Designing a minibinder for ribosomal protein bL12

The binder covered two stretches of bL12, a large ribosomal subunit protein from Clostridium perfringens. One was a run of helices near the N-terminus, rich in nonpolar side chains and fringed with glutamates. The other, further along the chain, was a lysine-rich patch with exposed isoleucine and leucine.

Target sequence: MTKEQIIEAIKEMSVLELNELVKACEEEFGVSAAAPVAVVGGAAAGAAAEEKSEFDVVLTNAGANKIKVIKAVRELTGLGLKEAKEIVDGAPKTLKEAVAKEEAEDMKAKLAEVGAEVELK

The starting design was an 80-residue helical minibinder: SLSKEQREARELAIRVLASMIADPGEREKAEKELEEFSLDEIKDLLREAKIDVKIDMPDRPEAYIIMMAILERIEEILNQ

Modelled complex:
């Protein structure tokens, strides 16, 4: 069965048939990969003297992958889905204030992985 | 008001969107949160979900083609 044949079949499905297809896909493909919450230790922080390292984490551009950015914002901030969507839709928006440098850089890196742009202020 | 078919399509949209927004252990929570969204908000999320699928498509074309077709069919029913 070709990709084109599959697409044509889906275009003609009723909601009942579509629901059964989604159930089958969930069983076959499972859930998407669990988002790894990598706590990157500050081992790369050199032996430099400690400096002020509190930053405001500002989402400046959500990018094109808004669904993935919404997921990341929920995970990083603990906000509800509606609040996370409002932040992503309303960028530029501050995600969190007075964040330690290591945490702020981790948040920036995770959001950059999904195509978002972040500034540390 | 929504037809019966449109109500069922909205419920299906919520399940699909939750699977994209939340990890497996949090999917039911995300579904409950999405139930509070308006139909227009659900349609907005479906449109954004299609964009996300297009960006990720090259690595797993069969699964992403199927997902894109599913999202488009749900939108078609909701827009009837």
């Amino acid at each position: 069965m070709t990709k084109e044949q599959i697409i044509e079949a889906i275009k003609e499905m009723s909601v009942l048939e579509l629901n059964e297809l989604v159930k089958a896909c969930e069983e076959e493909f499972g859930v998407s990969a669990a988002a790894p919450v990598a706590v990157v230790g500050g081992a790369a922080a050199g032996a430099a003297a400690e400096e002020k390292s509190e930053f405001d984490v500002v989402l400046t551009n959500a990018g094109a992958n808004k669904i993935k950015v919404i997921k990341a914002v929920r995970e990083l901030t603990g906000l509800g889905l509606k609040e996370a969507k409002e932040i992503v839709d309303g960028a530029p928006k501050t995600l969190k204030e007075a964040v330690a440098k290591e945490e702020a850089e981790d948040m920036k890196a995770k959001l950059a992985e999904v195509g978002a742009e972040v500034e540390l202020k | 008001s929504l037809s019966k078919e449109q109500r069922e399509a909205r419920e299906l949209a919520i399940r699909v969107l939750a699977s994209m927004i939340a990890d497996p252990g949090e999917r039911e929570k995300a579904e409950k949160e999405l139930e509070e969204f308006s139909l227009d908000e659900i349609k907005d999320l479906l449109r954004e979900a299609k964009i996300d699928v297009k960006i990720d498509m090259p690595d797993r074309p069969e699964a992403y083609i199927i997902m894109m077709a599913i999202l488009e069919r749900i939108e078609e029913i909701l827009n009837q």

All structures and binding effects here came from computer prediction, not laboratory tests. In each round, a script made substitutions in the baseline, the best binder so far.

Round 1 combined E33V and D52N, and predicted affinity fell sharply. The binder's E33 had formed a salt bridge with target R74 and hydrogen-bonded to the backbone of target L81. Its D52 had bonded to the target backbone at K66, I67 and K68. Valine cannot make such bonds, and asparagine lacks the charge that suits backbone NH groups. Either loss could have mattered, but the variant could not be placed reliably on the target.

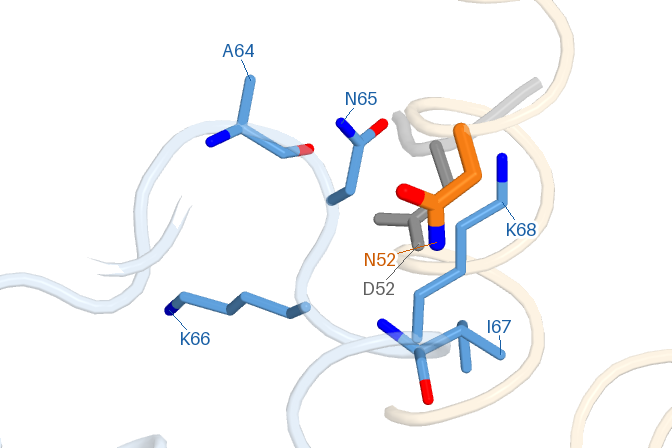
D52N beside target N65, K66, I67 and K68, with the old side chain gray, the new one orange and target residues blue. The close-ups each come from a single predicted structure, whose polar contacts are dashed; the text counts only contacts that most of the models share.

Round 2 tried M20Y and A49Y, which lowered predicted affinity. The binder's M20 had rested against target I67, which its A49 only grazed. Two bulky rings may have crowded that spot, although the predicted arrangement was too uncertain to tell.

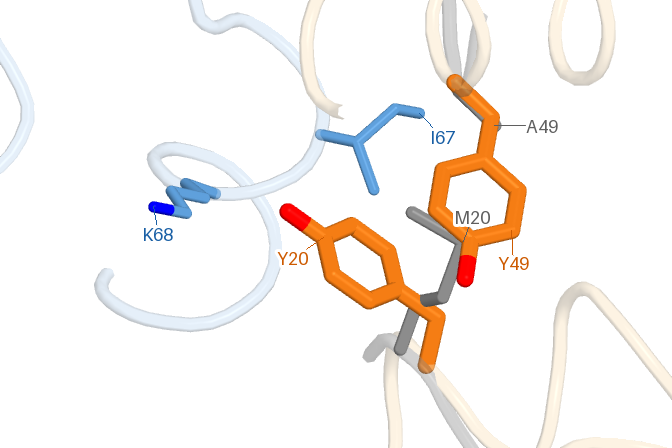
M20Y and A49Y near target I67 and K68.

With A49M, I55H, I65D and R73I in round 3, predicted affinity held steady. On the binder, M49 still only brushed target I67, H55 hydrogen-bonded to target N65, and D65 kept target K3 but lost I7. The new I73 lay against target I10 and K11, giving up arginine's bond to the backbone of target M13. Gains and losses may have cancelled, and the baseline stayed.

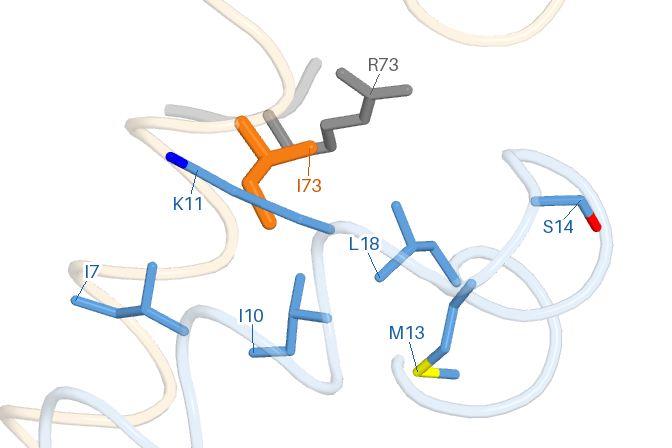
R73I among target I10, K11, M13 and L18.

Round 4 brought R15H, L45I, E48L and R73S, and predicted affinity was essentially unchanged. The binder's H15 hydrogen-bonded to target E26, whereas arginine had bonded to target N19. Its I45 and L48 kept their predecessors' neighbors, while S73 retained only target L18. Having been replaced twice without a net cost, the binder's R73 appeared dispensable.

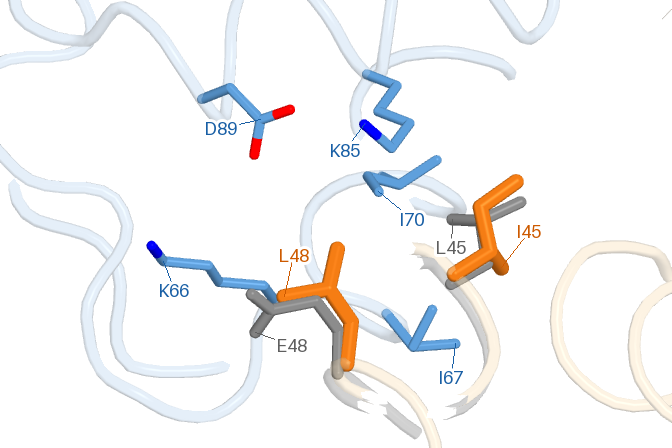
E48L and L45I beside target K66, I67, K85 and D89.

Round 5 paired E5D with E48K, and predicted affinity rose. The binder's D5 sat closer to target V15 than glutamate had. Its K48 still lay along target K66 and I67 but added a salt bridge to target D89, despite the like charge of target K85 nearby. Binder D44 also paired with that K85. The bridge to D89 was a plausible cause, though neither substitution was tested alone. Both entered the baseline.

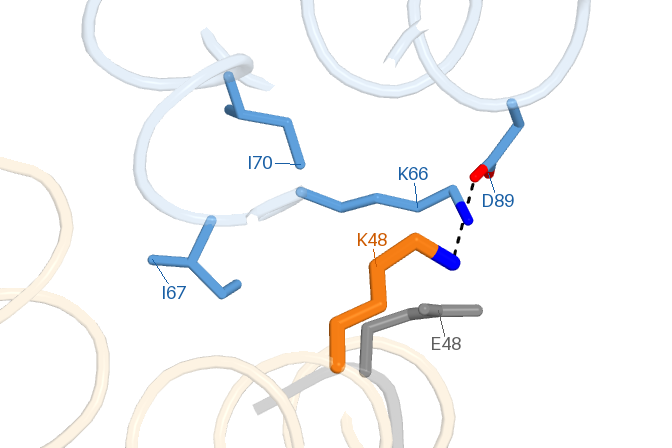
E48K with target K66, I67 and D89.

Predicted affinity dropped steeply in round 6 with A30F, L34I, L45I and A63E, and no dependable complex emerged. The binder's A30 had skimmed target R74 and L81, and its L34 had leaned on that same leucine. A large ring or a differently branched side chain might have disturbed this fit. L45I, beside target K85, had been tolerated earlier, while A63E changed a contact with target F29.

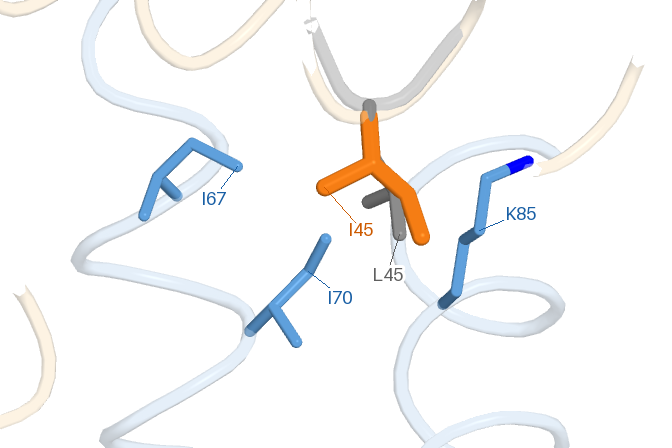
L45I near target I67, I70 and K85, with the variant laid onto the earlier design's pose.

Round 7 introduced E8D, I21D, R27K and I70V, and predicted affinity fell heavily, leaving the binding geometry uncertain. The binder's I21 had touched target L81, and its I70 had met target L21 and V22. Putting a charge at the first nonpolar contact and shrinking the second could both have been costly. The other substitutions kept their charges, near target V15 and V31.

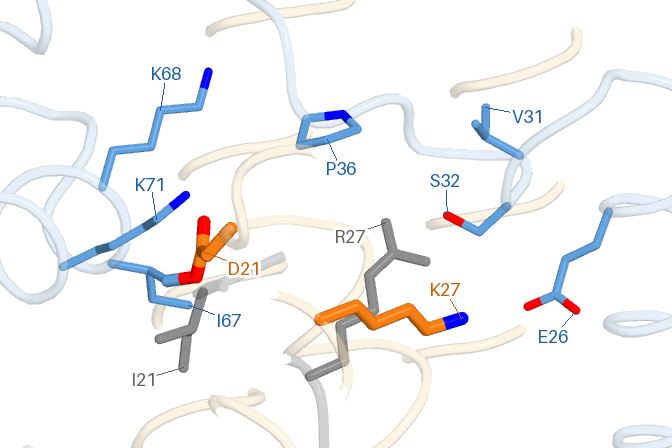
I21D and R27K with target E26, V31, I67 and K71.

In round 8, S19A and I65A raised predicted affinity. The binder's S19 had lacked a consistent partner, whereas alanine lightly touched target E26, F29 and G30. Its I65 had pressed against target K3 and I6, while A65 just reached target I7. Meanwhile, binder V16 and M20 both gained contact with target F29. The small, helix-friendly alanines may have let the surfaces settle together differently. Both were carried forward.

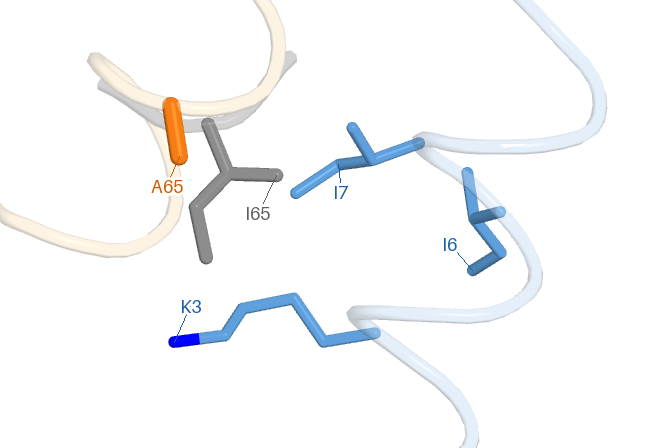
I65A beside target K3, I6 and I7.

Round 9 tested E8V and A63E, leaving predicted affinity about level. The binder's V8 touched target V15, as glutamate had, and its E63 sat near the like charge of target E28. Elsewhere, binder I70 gained target C25, and binder R15 lost its bond to target N19. Neither substitution was kept.

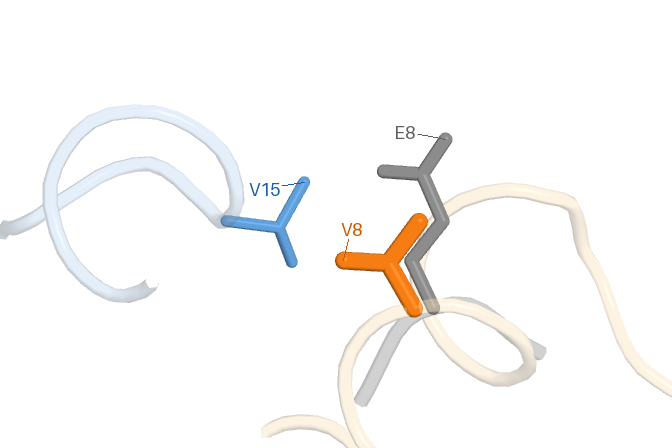
E8V next to target V15.

D5I, E8R, E33I and K48W made up round 10, and predicted affinity plunged. The first two altered residues beside target V15. The others removed the binder's salt bridges to target R74 and D89, which nonpolar side chains cannot replace. Those losses were reasonable suspects, but the model offered no trustworthy placement in which to check them.

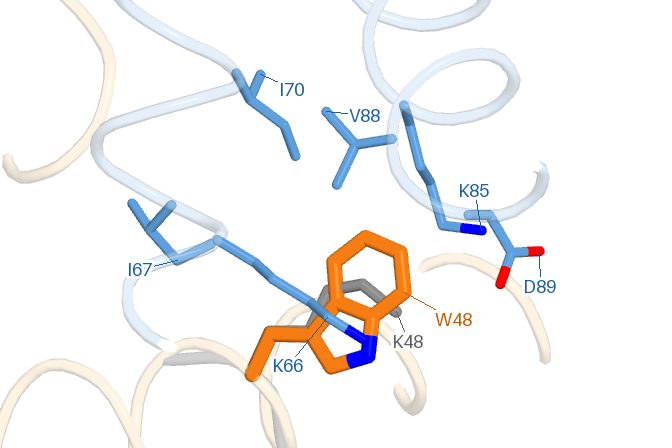
K48W among target K66, I67, K85 and D89.

Round 11 combined I21R and D56E, and predicted affinity fell a long way, with the complex poorly defined. Arginine replaced the binder's nonpolar contact with target L81, bringing positive charge toward target K71 and R74. D56E kept the charge that had paired with target K68 but lengthened its reach. The arginine seemed the likelier problem, though it was not isolated.

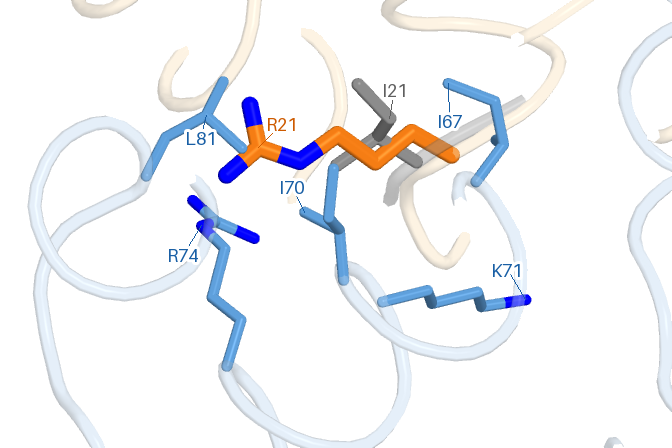
I21R near target K71, R74 and L81, with the variant superimposed on the earlier design's pose.

Round 12 made F37N, I70M, E76Q and I77V, and predicted affinity declined. The binder's N37 scarcely reached target L81 and K82, which phenylalanine had covered. Its M70 kept target L21 and gained V22 but lost I10, L18 and F29. Binder V77 let go of target V15, and Q76 lost a faint contact with target K11. Thinner nonpolar coverage probably explained the decline.

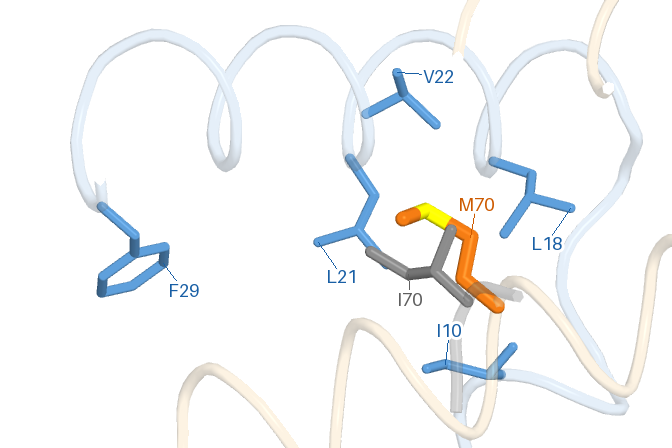
I70M among target I10, L18, L21, V22 and F29.

After K29E, K48N, I51E and R60S in round 13, predicted affinity was far lower. The binder's N48 stayed against target K66 and I67 but lost the bridge to D89. K29E removed a like-charge encounter with target R74 without creating a salt bridge. Binder positions 51 and 60 had been marginal contacts. The lost bridge was the clearest change, though perhaps not the whole explanation.

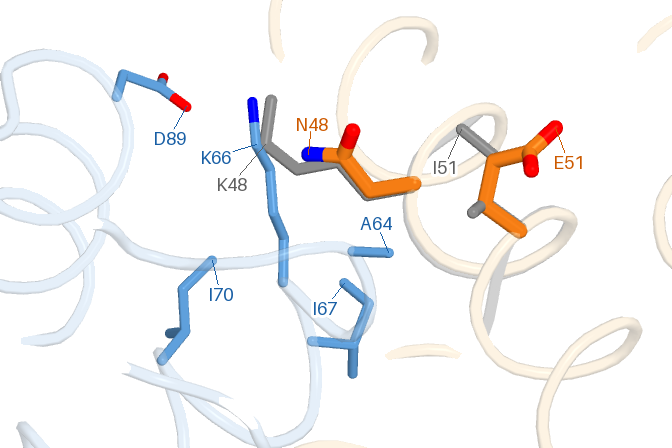
K48N and I51E with target A64, K66, I67 and D89.

Round 14 paired E31R with A63E, and predicted affinity showed no real change. The binder's E31 had been near target E26, another negative charge. Arginine removed that mismatch but found no lasting partner, and binder E63 only skirted target E28. The baseline was retained.

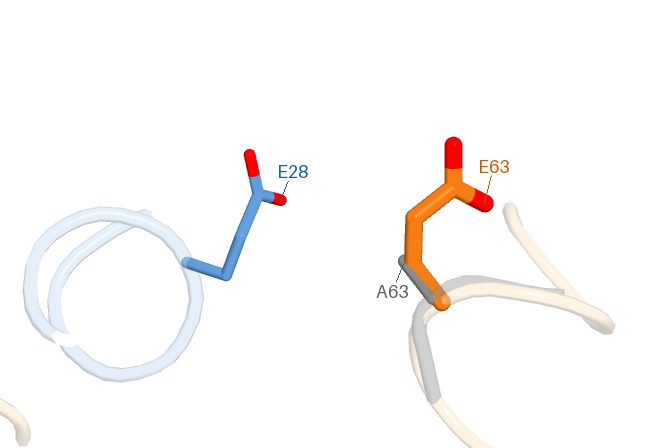
A63E beside target E28.

F37Y and I77V, in round 15, reduced predicted affinity. The binder's Y37 kept target L81 and K82 and added a hydrogen bond to the K82 backbone, while its V77 still touched target V15. Binder E8 lost target V15, however, and binder D44 no longer lay against target K85. These contacts did not clearly explain the fall, although I77V had also been present in round 12.

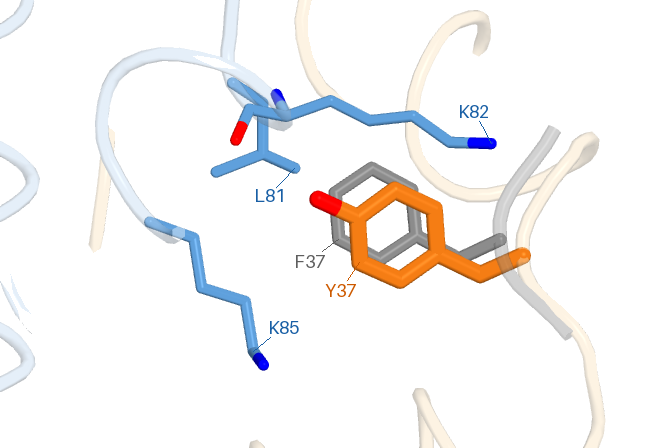
F37Y with target L81, K82 and K85.

Round 16 combined E8V, D23Q, E31R and A63E, and predicted affinity climbed. The binder's D23 had bridged to target K71 while sitting near the negative target E75. Neutral Q23 gave up that bridge and hydrogen-bonded to E75. This time binder R31 formed a salt bridge with target E26, while V8 stayed on target V15 and E63 remained peripheral. Only D23Q was new, the others having made little difference in pairs, but they may have helped in combination. All four joined the baseline.

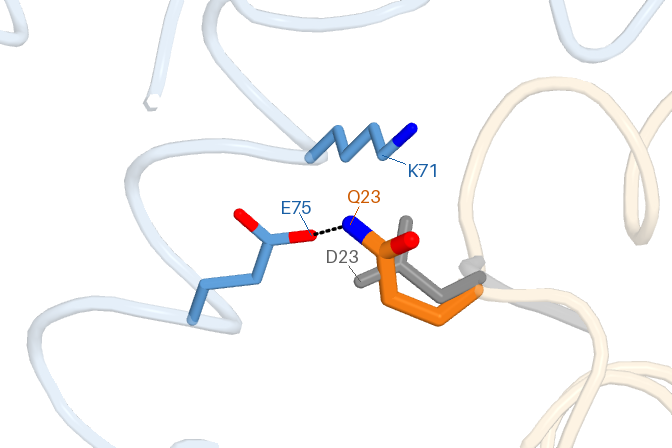
D23Q beside target K71 and E75.

With I21Y and I55V in round 17, predicted affinity fell drastically, and the model could not settle on a binding mode. The binder's I21 had fitted against target R74 and L81, and its I55 against target A64 and N65. Tyrosine may have been too bulky, or valine too short. Aspartate, arginine and tyrosine at binder position 21 had now all accompanied large predicted losses.

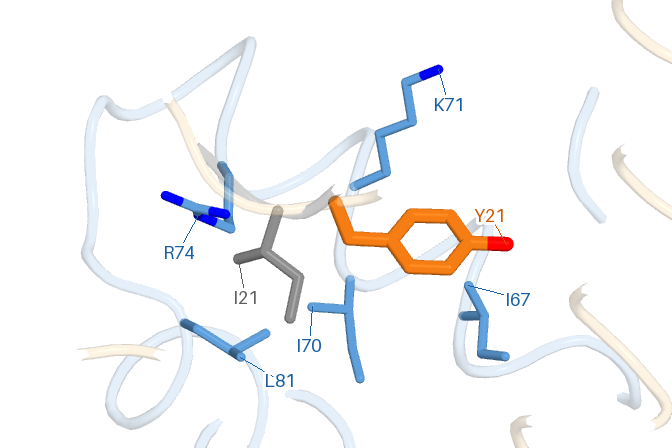
I21Y among target I67, K71, R74 and L81.

Round 18 tried D5A and K48I, and predicted affinity dropped substantially. The binder's A5 made only glancing contact with target V15. Its I48 kept target K66 and I67 but could not bridge to D89. This reversed the contact gains made at both positions in round 5, so it could not separate their contributions.

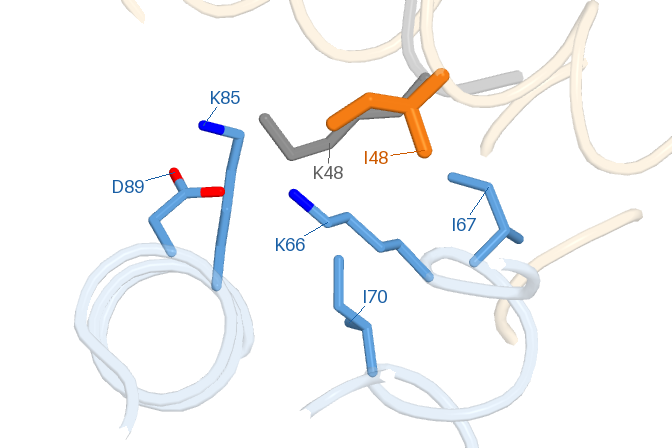
K48I near target K66, I67, K85 and D89.

The best design came from round 16, with predicted affinity far above the start and a confidently modelled interface. It carried E5D, E8V, S19A, D23Q, E31R, E48K, A63E and I65A.

Final sequence: SLSKDQRVARELAIRVLAAMIAQPGEREKARKELEEFSLDEIKDLLRKAKIDVKIDMPDRPEEYAIMMAILERIEEILNQ

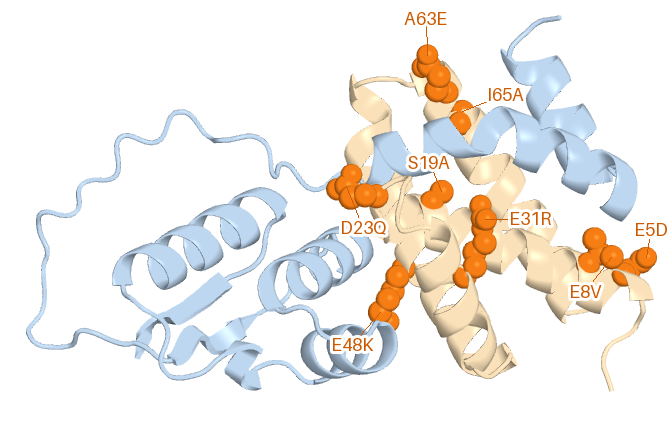
The whole final complex, with the target pale blue, the binder pale orange and side chains that differ from the start as orange spheres.

Taken together, the predictions favored nonpolar coverage of the target's N-terminal helices. The binder's L12, V16, M20, M67, I70 and I77 supplied much of it, around target V15, L18, L21, V22 and F29. Alanines suited binder positions 19 and 65, while position 73 accepted quite different side chains.

On the lysine-rich patch, the predictions favored binder I21, L34 and F37 around target L81, with acidic side chains at binder positions 33, 41, 44 and 56 facing target R74, K82, K85 and K68. The binder's D52 held the target backbone from K66 to K68. Acidic target residues were best met differently, with binder K48 for D89, R31 for E26 and neutral Q23 for E75.

The predictions argued against charge or an aromatic ring at binder position 21, nonpolar replacements for its E33, loss of its K48, and trimming its nonpolar contacts. Because substitutions always came in groups, these preferences remained inferences from recurring patterns.